# Editing an antibody against a Fulvivirga kasyanovii protein

A loop phenylalanine, set beside strands bearing both charged and hydrophobic side chains, marks this site on the T9SS type A sorting domain-containing protein of Fulvivirga kasyanovii. All structures here are models, and the outcomes are predicted from them rather than measured.

Target: KSGELSVFPNPTSGVLNIKQDGRFSRITIYNLMGQVVLAKDIVFQNEVVMLSFLQPGQYILELTGKSESVKLNIQKHR

Starting antibody Fv: VH: QVQLQQSGPELVKPGASVKISCKASGYTFTDYIMSWVKQRPGEGPEWIGRILPEDGYTSSTGKFKDKATLTADKSSNTAYIHLSSLTSEDSAVYFCARSDSDGILDYWGQGTTLTVSS VL: DIQMTQSPASLSASVGEAVTITCRLSENVFFEFAWYQQKQGKSPQLLVYRASNLAEGVPSRFSGSGSGTQFSLKINSLQPEDFGTYYCQHTTKAPYTFGGGTKLEIK

Predicted starting complex, target first:
């Protein structure tokens, strides 16, 4: 319910599942240089984000809602 | 062989309502967003809104909030747009189009021509 | 809503020429941008997604570029089947608005 957030798999080979309870409406992904590499609305409690276009490495996933944001480390392998 | 097959053309009088269907095949219907687009003759496409068939959640522009209702029937792999209180401004071709979570419209239906005529 | 200005509104070119179509936006959309082709009487078809990736089956003479607030579609060595209308679209936040279109006529 409230507070639930699941992002998987991590590491990912290119598909990222985001399960959340509707608290967040926007996803932004940054590389370690702080550059935005993906930014879009999320509308669904179960979102699938395709990351196959990204080079292997570490990224920061930010989920933003009306009153809060959460940042997570995501590893893209291969 | 993704296919989106829309219902046929509609000729209706002002004030009426119409329901346009979009039957999907060749993919897992509940894994993708279905979007609807309006296009008047000689004009560019205008995004109406979208629905996730899995849970029925929709979002649409304020312009279409009271005009269009989006639904989906998972058992028949069919999405619908219901247009109400029709006026001549609603005369257009209406498209359904599949999208992933990025809003990119990768496959489109053939379009349904709606003519509102007194 | 994000405002989009697509230019030119129309253009005419000969087979074998190169043409470029541009879209400018009022807000940064990063790489969340697409291009579509619509032939007369048909539905639009996806050409380019995420600013620069060609959709499946799209000939390599098409290329997309840009980021942020300005994007371009280039067609090298124009072919007769490229006749039609082209539309840009951003996809960063709803409403996912389209440009006004560019009608390409082949001489």
């Amino acid at each position: 319910k409230s507070g639930e957030l699941s992002v998987f798999p991590n590491p990912t080979s290119g598909v990222l599942n985001i399960k959340q309870d509707g608290r967040f409406s926007r996803i932004t992904i940054y590389n370690l240089m702080g550059q935005v590499v993906l930014a879009k609305d999320i509308v669904f409690q179960n979102e699938v984000v395709m990351l196959s276009f990204l080079q292997p490495g570490q990224y920061i996933l930010e989920l933003t809602g009306k009153s809060e944001s959460v940042k997570l480390n995501i590893q893209k392998h291969r | 062989q993704v296919q989106l097959q829309q219902s046929g053309p509609e000729l209706v009088k002002p004030g009426a309502s119409v329901k346009i269907s979009c039957k999907a095949s060749g993919y897992t219907f509940t894994d993708y967003i279905m979007s609807w687009v309006k296009q008047r003759p000689g004009e560019g496409p205008e995004w109406i809104g979208r629905i996730l068939p899995e849970d029925g959640y929709t979002s649409s522009t304020g312009k279409f909030k009271d005009k269009a209702t989006l639904t989906a029937d998972k058992s028949s792999n069919t999405a619908y747009i219901h247009l109400s209180s029709l006026t001549s401004e609603d005369s257009a071709v209406y498209f359904c189009a599949r999208s992933d979570s990025d809003g990119i419209l990768d496959y489109w239906g053939q379009g349904t021509t709606l003519t509102v005529s007194s | 809503d994000i405002q989009m200005t697509q230019s030119p509104a129309s253009l005419s070119a000969s087979v074998g020429e190169a043409v470029t179509i541009t879209c400018r936006l009022s807000e940064n959309v990063f790489f969340e941008f697409a291009w579509y082709q619509q032939k007369q009487g048909k539905s639009p078809q996806l050409l380019v997604y995420r600013a620069s990736n060609l959709a499946e089956g799209v000939p390599s003479r098409f290329s997309g570029s840009g980021s942020g607030t300005q994007f371009s579609l280039k067609i090298n060595s124009l072919q007769p089947e490229d006749f039609g209308t082209y539309y840009c679209q951003h996809t960063t936040k709803a409403p996912y608005t389209f440009g006004g279109g560019t009608k390409l006529e082949i001489k």

Binder residues are labelled HC (heavy chain) or LC (light chain) and numbered sequentially along each chain. Unlabelled residues are the target's. Each variant is compared with the parent sequence, the best design so far.

## Glutamate in place of HC Asp102, aspartate in place of LC Lys93

Problem: HC Asp102 in CDR-H3 forms a salt bridge with Lys40, while LC Lys93 in CDR-L3 grazes Arg26 and Asp41. How does this variant fare?

Solution: It ranks worse, with no reliable pose. Glutamate keeps the charge, so its extra length or the LC charge reversal may be responsible.

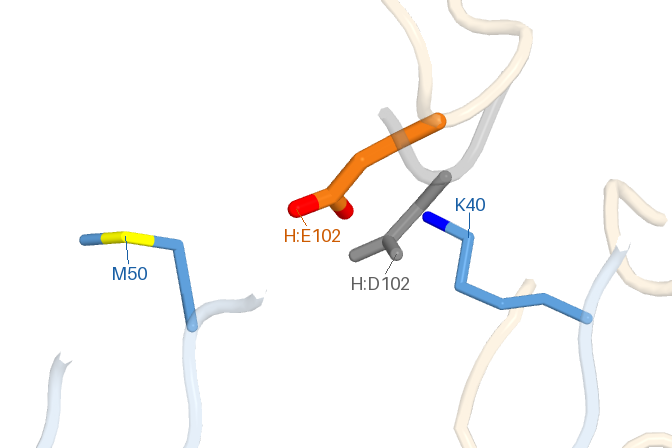
Glutamate (orange) in place of HC Asp102 (gray), with target Lys40 and Met50 (blue). Only one of the repeated predictions is pictured each time, with dashes for its possible hydrogen bonds; the description keeps to bonds found in a majority of the models.

## Phenylalanine in place of HC Asp55, tryptophan in place of LC Thr92

Problem: HC Asp55 in CDR-H2 has no lasting contact, whereas LC Thr92 hydrogen-bonds to Arg26, Ala39 and Asp41. What do aromatics do here?

Solution: They are predicted to weaken binding greatly. The pose is uncertain, but tryptophan may crowd those hydrogen bonds.

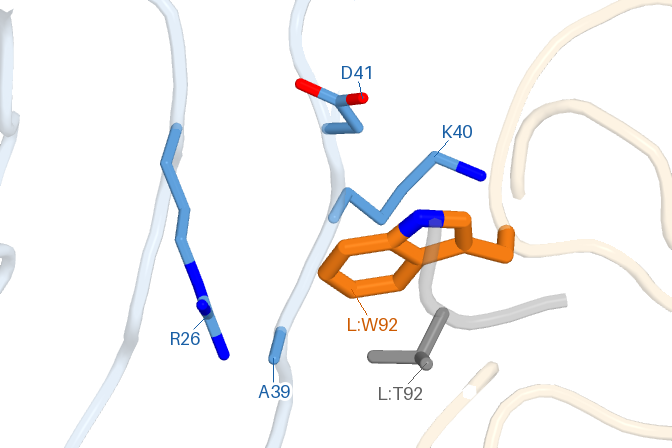
Tryptophan in place of LC Thr92, with Arg26, Ala39 and Asp41.

## Tryptophan in place of LC Phe31, leucine in place of LC Thr92

Problem: LC Phe31 in CDR-L1 brushes Val36, and the LC Thr92 hydroxyl bonds to Arg26 and the Ala39 backbone. What follows?

Solution: The variant ranks worse and cannot be placed reliably. Leucine's lack of a hydroxyl is a plausible cause.

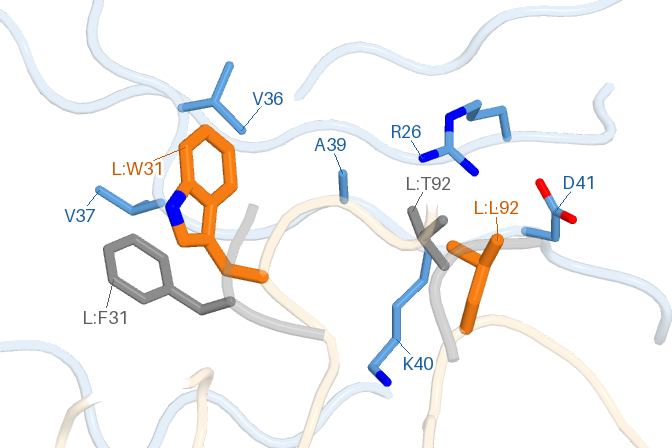
The new LC Trp31 and LC Leu92, with Arg26, Val36 and Ala39.

## Methionine in place of HC Leu52, lysine in place of HC Ser101

Problem: HC Leu52 in CDR-H2 rests against Phe44, and HC Ser101 in CDR-H3 hydrogen-bonds to Lys40 and Val48. Does the ranking move?

Solution: It is about the same, and the parent sequence stays. Methionine loses Phe44 and lysine only grazes Met50, so the contacts do not explain the tie.

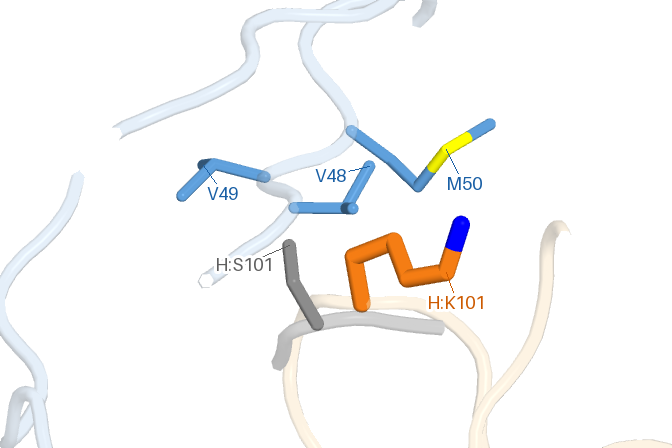
Lysine in place of HC Ser101, with Val48 and Met50, the old binder overlaid on the new pose.

## Isoleucine in place of HC Leu52, leucine in place of LC Lys93

Problem: HC Leu52 meets Phe44, and LC Lys93 skims Arg26 and Asp41. What is the effect?

Solution: Binding is predicted to weaken. Without a dependable pose, the altered branching and the lost charge are both possible causes.

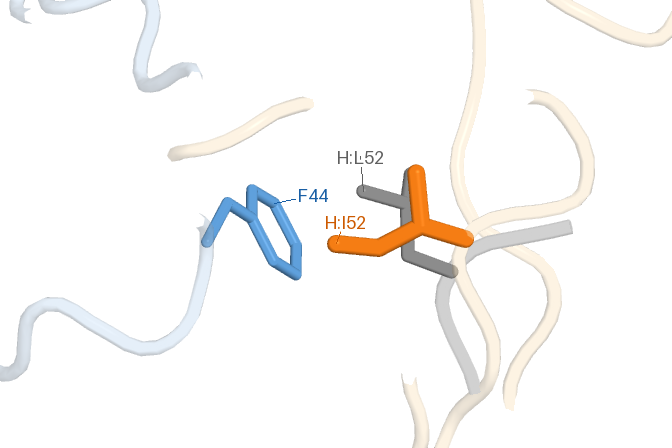
Isoleucine in place of HC Leu52, with Phe44.

## Tryptophan in place of LC Phe30, histidine in place of LC Phe31

Problem: In CDR-L1, LC Phe30 lies against Val36 and Ala39, while LC Phe31 brushes Val36. How do different rings compare?

Solution: The variant ranks better and becomes the parent sequence. LC Trp30 covers Val36 through Ala39 and hydrogen-bonds to the Val36 backbone, while LC His31 meets Phe53. The broad indole and its NH probably suit this stretch, though neither edit is isolated.

The pose also shifts. HC Arg50 gains a salt bridge with Asp41, HC Ile33 reaches Val43 and HC Ser101 reaches Phe44, while HC Tyr57 leaves Phe44 and LC Glu32 leaves Ala39.

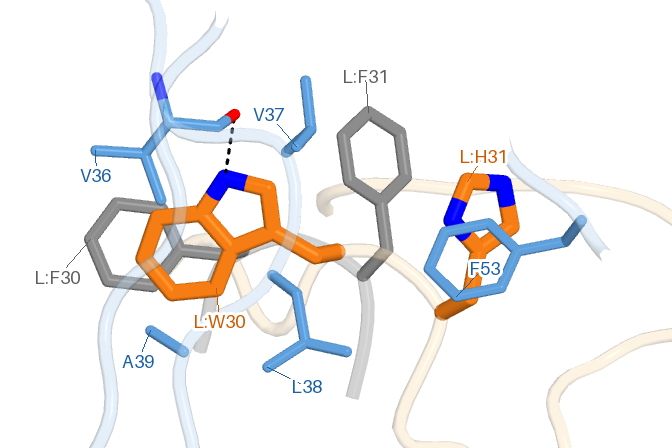
The new LC Trp30 and LC His31, with Val36 through Ala39 and Phe53.

## Leucine in place of HC Ser101, lysine in place of HC Asp102

Problem: HC Ser101 now touches Phe44 and hydrogen-bonds to Glu47, while HC Asp102 pairs with Lys40. What happens?

Solution: This pair ranks far worse and yields no trustworthy pose. Leucine's side chain cannot hydrogen-bond, and lysine probably repels Lys40.

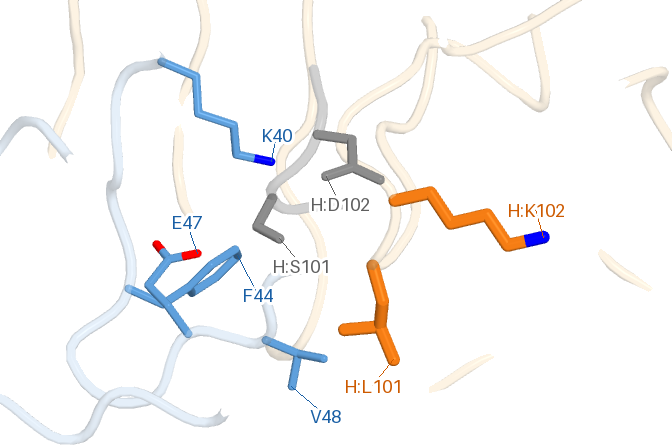
The new HC Leu101 and HC Lys102 overlaid on the earlier pose, with Lys40, Phe44 and Glu47.

## Lysine in place of HC Asp102, tyrosine in place of LC Trp30

Problem: HC Asp102 pairs with Lys40, and LC Trp30 spans Val36 through Ala39. Where does this variant rank?

Solution: It ranks worse, with its pose unresolved. Charge repulsion, a smaller ring or both could account for that.

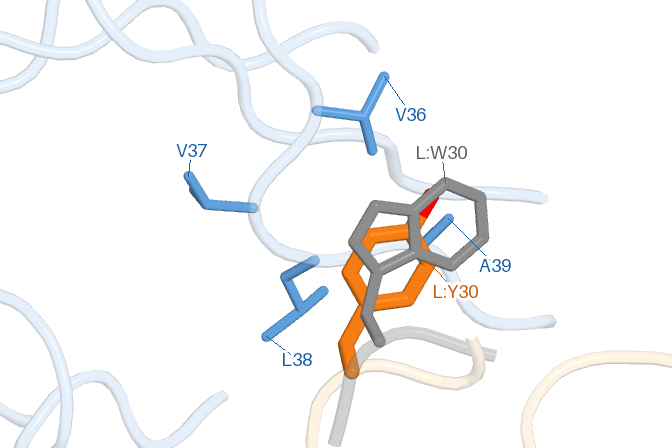
Tyrosine in place of LC Trp30, with Val36 through Ala39.

## Serine in place of HC Asp31, valine in place of HC Ile33

Problem: In CDR-H1, HC Asp31 grazes Phe44, and HC Ile33 sits against Val43 and Phe44. What does trimming them do?

Solution: Predicted binding is essentially unchanged, and neither edit is kept. HC Val33 holds Phe44 but not Val43, and HC Leu52 loses Phe44, suggesting some tolerance around this loop.

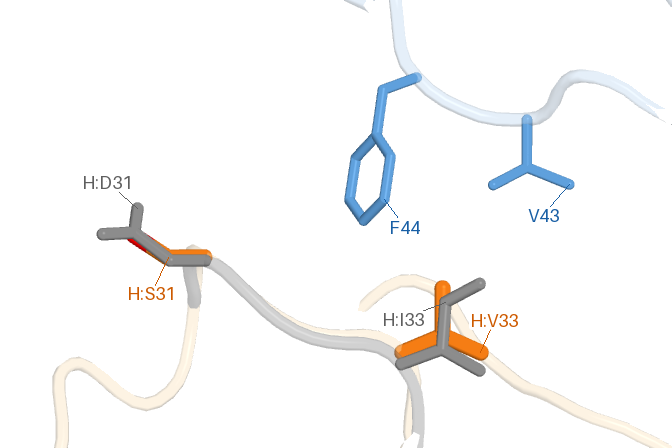
The new HC Ser31 and HC Val33, with Val43 and Phe44.

## Valine in place of LC Thr92, isoleucine in place of LC Tyr96

Problem: Both CDR-L3 residues hydrogen-bond to Asp41, and LC Thr92 also to Arg26 and Ala39. How do aliphatic replacements fare?

Solution: They are predicted to weaken binding sharply, and no clear pose emerges. Valine matches threonine's shape, so the lost hydroxyls or tyrosine's lost ring are likelier causes than crowding.

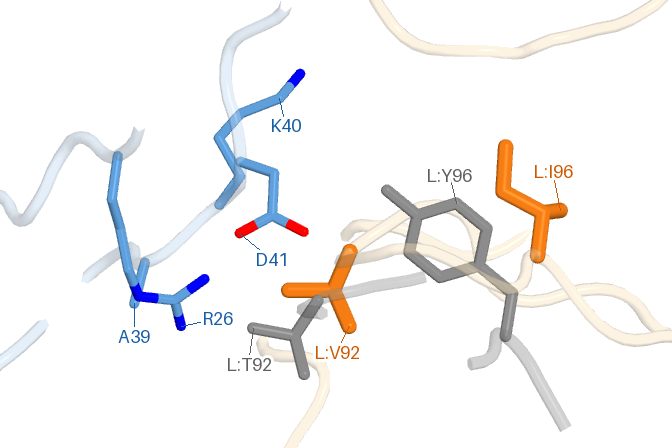
The new LC Val92 and LC Ile96, with Arg26, Ala39 and Asp41.

## Lysine in place of HC Ser101, arginine in place of HC Asp102

Problem: HC Ser101 contacts Phe44 and Glu47, and HC Asp102 bridges to Lys40. What do two basic residues bring?

Solution: The variant ranks worse and lacks a settled pose. HC Lys101 was tolerated in an earlier pairing, so arginine near Lys40 is the likelier cause.

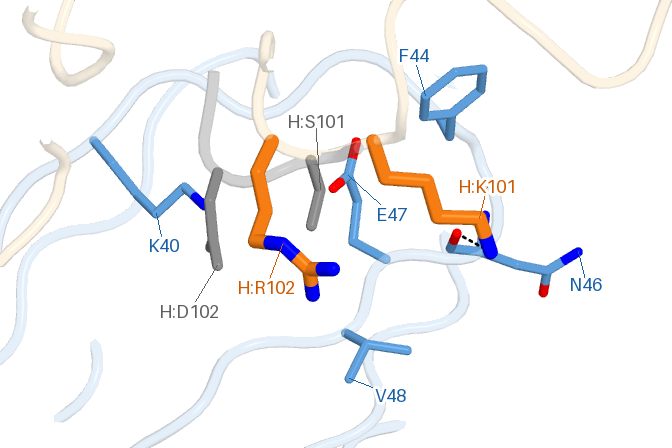
The new HC Lys101 and HC Arg102, with Lys40, Phe44 and Glu47.

## Serine in place of HC Asp100, asparagine in place of HC Asp102

Problem: HC Asp100 skims Phe44, and HC Asp102 pairs with Lys40. What if both become neutral?

Solution: Binding is predicted to weaken. HC Asn102 scarcely reaches Lys40, HC Ser100 has no stable contact, and the shifted pose loses hydrogen bonds to Glu47 and Val36. The missing salt bridge may underlie this.

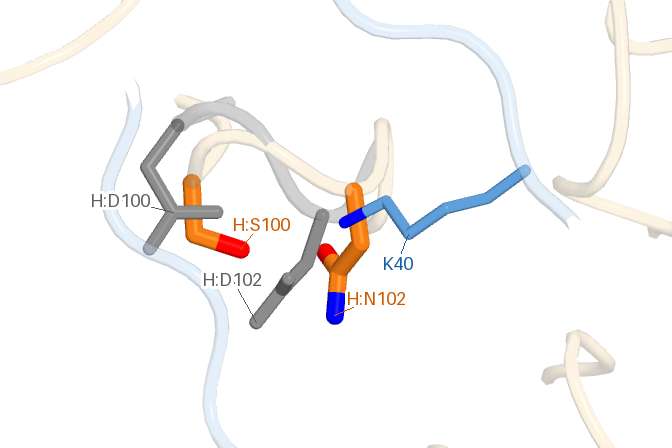
The new HC Ser100 and HC Asn102, with Lys40.

## Tyrosine in place of both HC Ile33 and LC Trp30

Problem: HC Ile33 touches Val43 and Phe44, while LC Trp30 covers Val36 through Ala39. How do tyrosines compare?

Solution: They rank worse. In a shifted pose, HC Tyr33 hydrogen-bonds to Glu47 and Val48, LC Tyr30 keeps only Val36 and Ala39, and HC Arg50 loses its salt bridge. The losses apparently outweigh the new bonds.

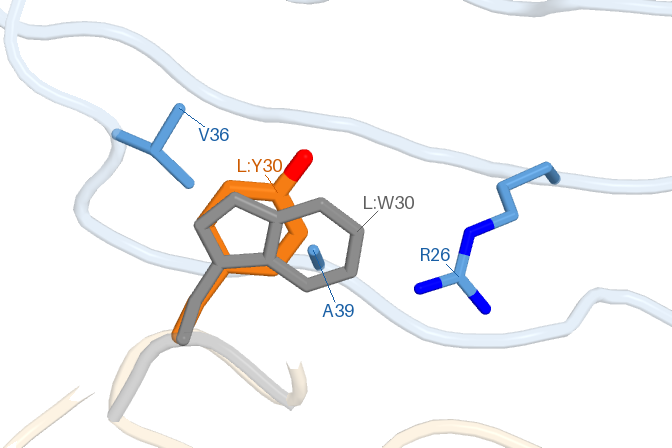
Tyrosine in place of LC Trp30, with Val36 and Ala39, the old binder overlaid on the new pose.

## Leucine in place of HC Tyr32, lysine in place of HC Gly103

Problem: HC Tyr32 in CDR-H1 brushes Phe44, and HC Gly103 in CDR-H3 has no lasting contact. What results?

Solution: The edits are predicted to strengthen binding, and both join the parent sequence. HC Lys103 forms a salt bridge with Glu47, hydrogen-bonds to the Asp41 backbone and lies against Val43. Its long, positively tipped chain plausibly suits this mixed surface, although it arrives with HC Leu32, which still just brushes Phe44. Elsewhere, LC Glu32 gains a salt bridge with Lys40, while HC Arg50 loses its own with Asp41.

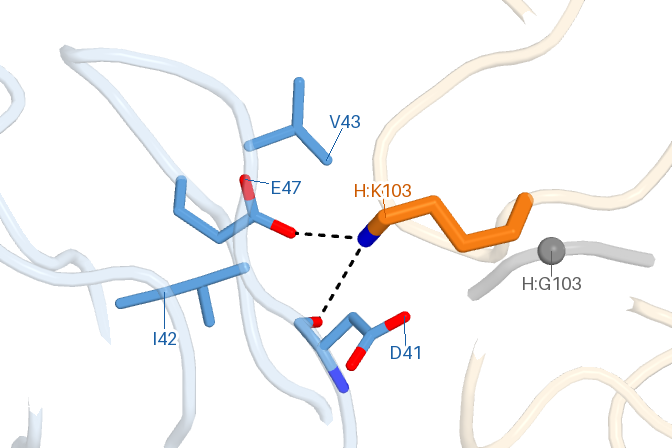
Lysine in place of HC Gly103, with Asp41, Val43 and Glu47.

## Leucine in place of HC Ile33, glutamine in place of HC Asp100

Problem: HC Ile33 rests on Val43 and Phe44, and HC Asp100 grazes Phe44. How does the ranking respond?

Solution: The variant ranks far worse. Both positions keep their contacts, but HC Ser101 loses Val48 and HC Lys103 loses Val43. CDR-H3 may be disturbed, though the contacts hardly explain so large a drop.

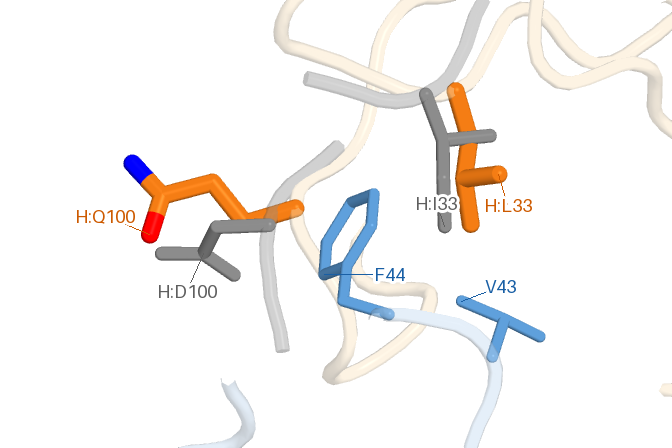
The new HC Leu33 and HC Gln100, with Val43 and Phe44.

## Phenylalanine in place of HC Lys103, tyrosine in place of LC Thr92

Problem: HC Lys103 engages Asp41, Val43 and Glu47, while LC Thr92 bonds to Arg26, Ala39 and Asp41. What do rings change?

Solution: Predicted binding weakens greatly. HC Phe103 retains only Val43, and LC Tyr92 touches Ala39 but hydrogen-bonds only to Arg26. Ring packing seems a poor substitute for the lost polar contacts.

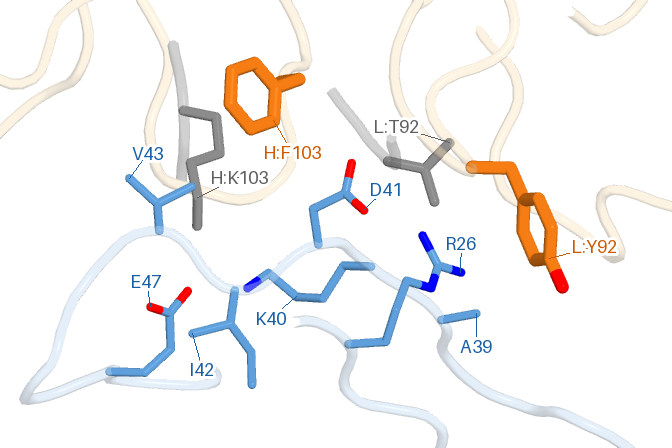
The new HC Phe103 and LC Tyr92, with Arg26, Ala39, Asp41, Val43 and Glu47.

## Serine in place of HC Asp31, glutamine in place of HC Ser101

Problem: HC Asp31 skims Phe44. HC Ser101 touches Phe44, Glu47 and Val48, bonding to the Val48 backbone. What is the outcome?

Solution: The variant ranks better and is carried forward. HC Gln101 keeps those contacts and adds a hydrogen bond to the Asn46 backbone, while HC Leu32 and HC Lys103 settle against Phe44. HC Ser31 still only skims Phe44, so glutamine's reach is a plausible but unisolated cause.

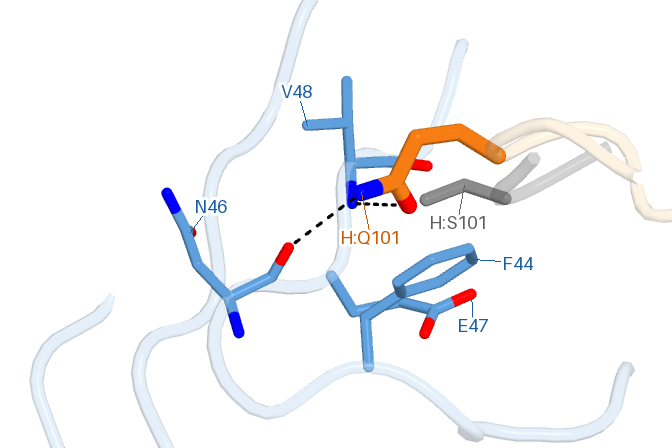
Glutamine in place of HC Ser101, with Phe44, Asn46, Glu47 and Val48.

## What this target wants

The best design ranks far better than the start and has a confidently modelled interface. Its new residues are HC Ser31, HC Leu32, HC Gln101, HC Lys103, LC Trp30 and LC His31.

Final design: VH: QVQLQQSGPELVKPGASVKISCKASGYTFTSLIMSWVKQRPGEGPEWIGRILPEDGYTSSTGKFKDKATLTADKSSNTAYIHLSSLTSEDSAVYFCARSDQDKILDYWGQGTTLTVSS VL: DIQMTQSPASLSASVGEAVTITCRLSENVWHEFAWYQQKQGKSPQLLVYRASNLAEGVPSRFSGSGSGTQFSLKINSLQPEDFGTYYCQHTTKAPYTFGGGTKLEIK

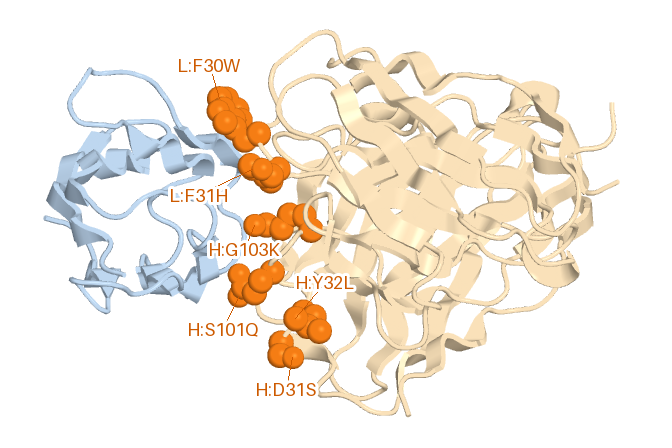
The final complex, with the target pale blue, the binder pale orange and changed side chains as orange spheres.

The predictions favor hydrophobic cover for Val43 and Phe44, with HC Ile33 touching both and HC Leu32 and HC Leu52 meeting the ring. They also favor a broad LC Trp30 across Val36 through Ala39, with LC His31 beside Phe53. CDR-H3 does best with long polar side chains: HC Gln101 for the target's backbone and HC Lys103 for Glu47. LC Thr92 and LC Tyr96 supply hydrogen bonds around Asp41, and acidic LC Glu32 pairs with Lys40.

The predictions disfavor bulky or nonpolar replacements for LC Thr92, tyrosine in place of LC Trp30, and every tested replacement for HC Asp102, although that aspartate is not among the final contacts. Because all edits come in pairs, these preferences for single positions remain inferences.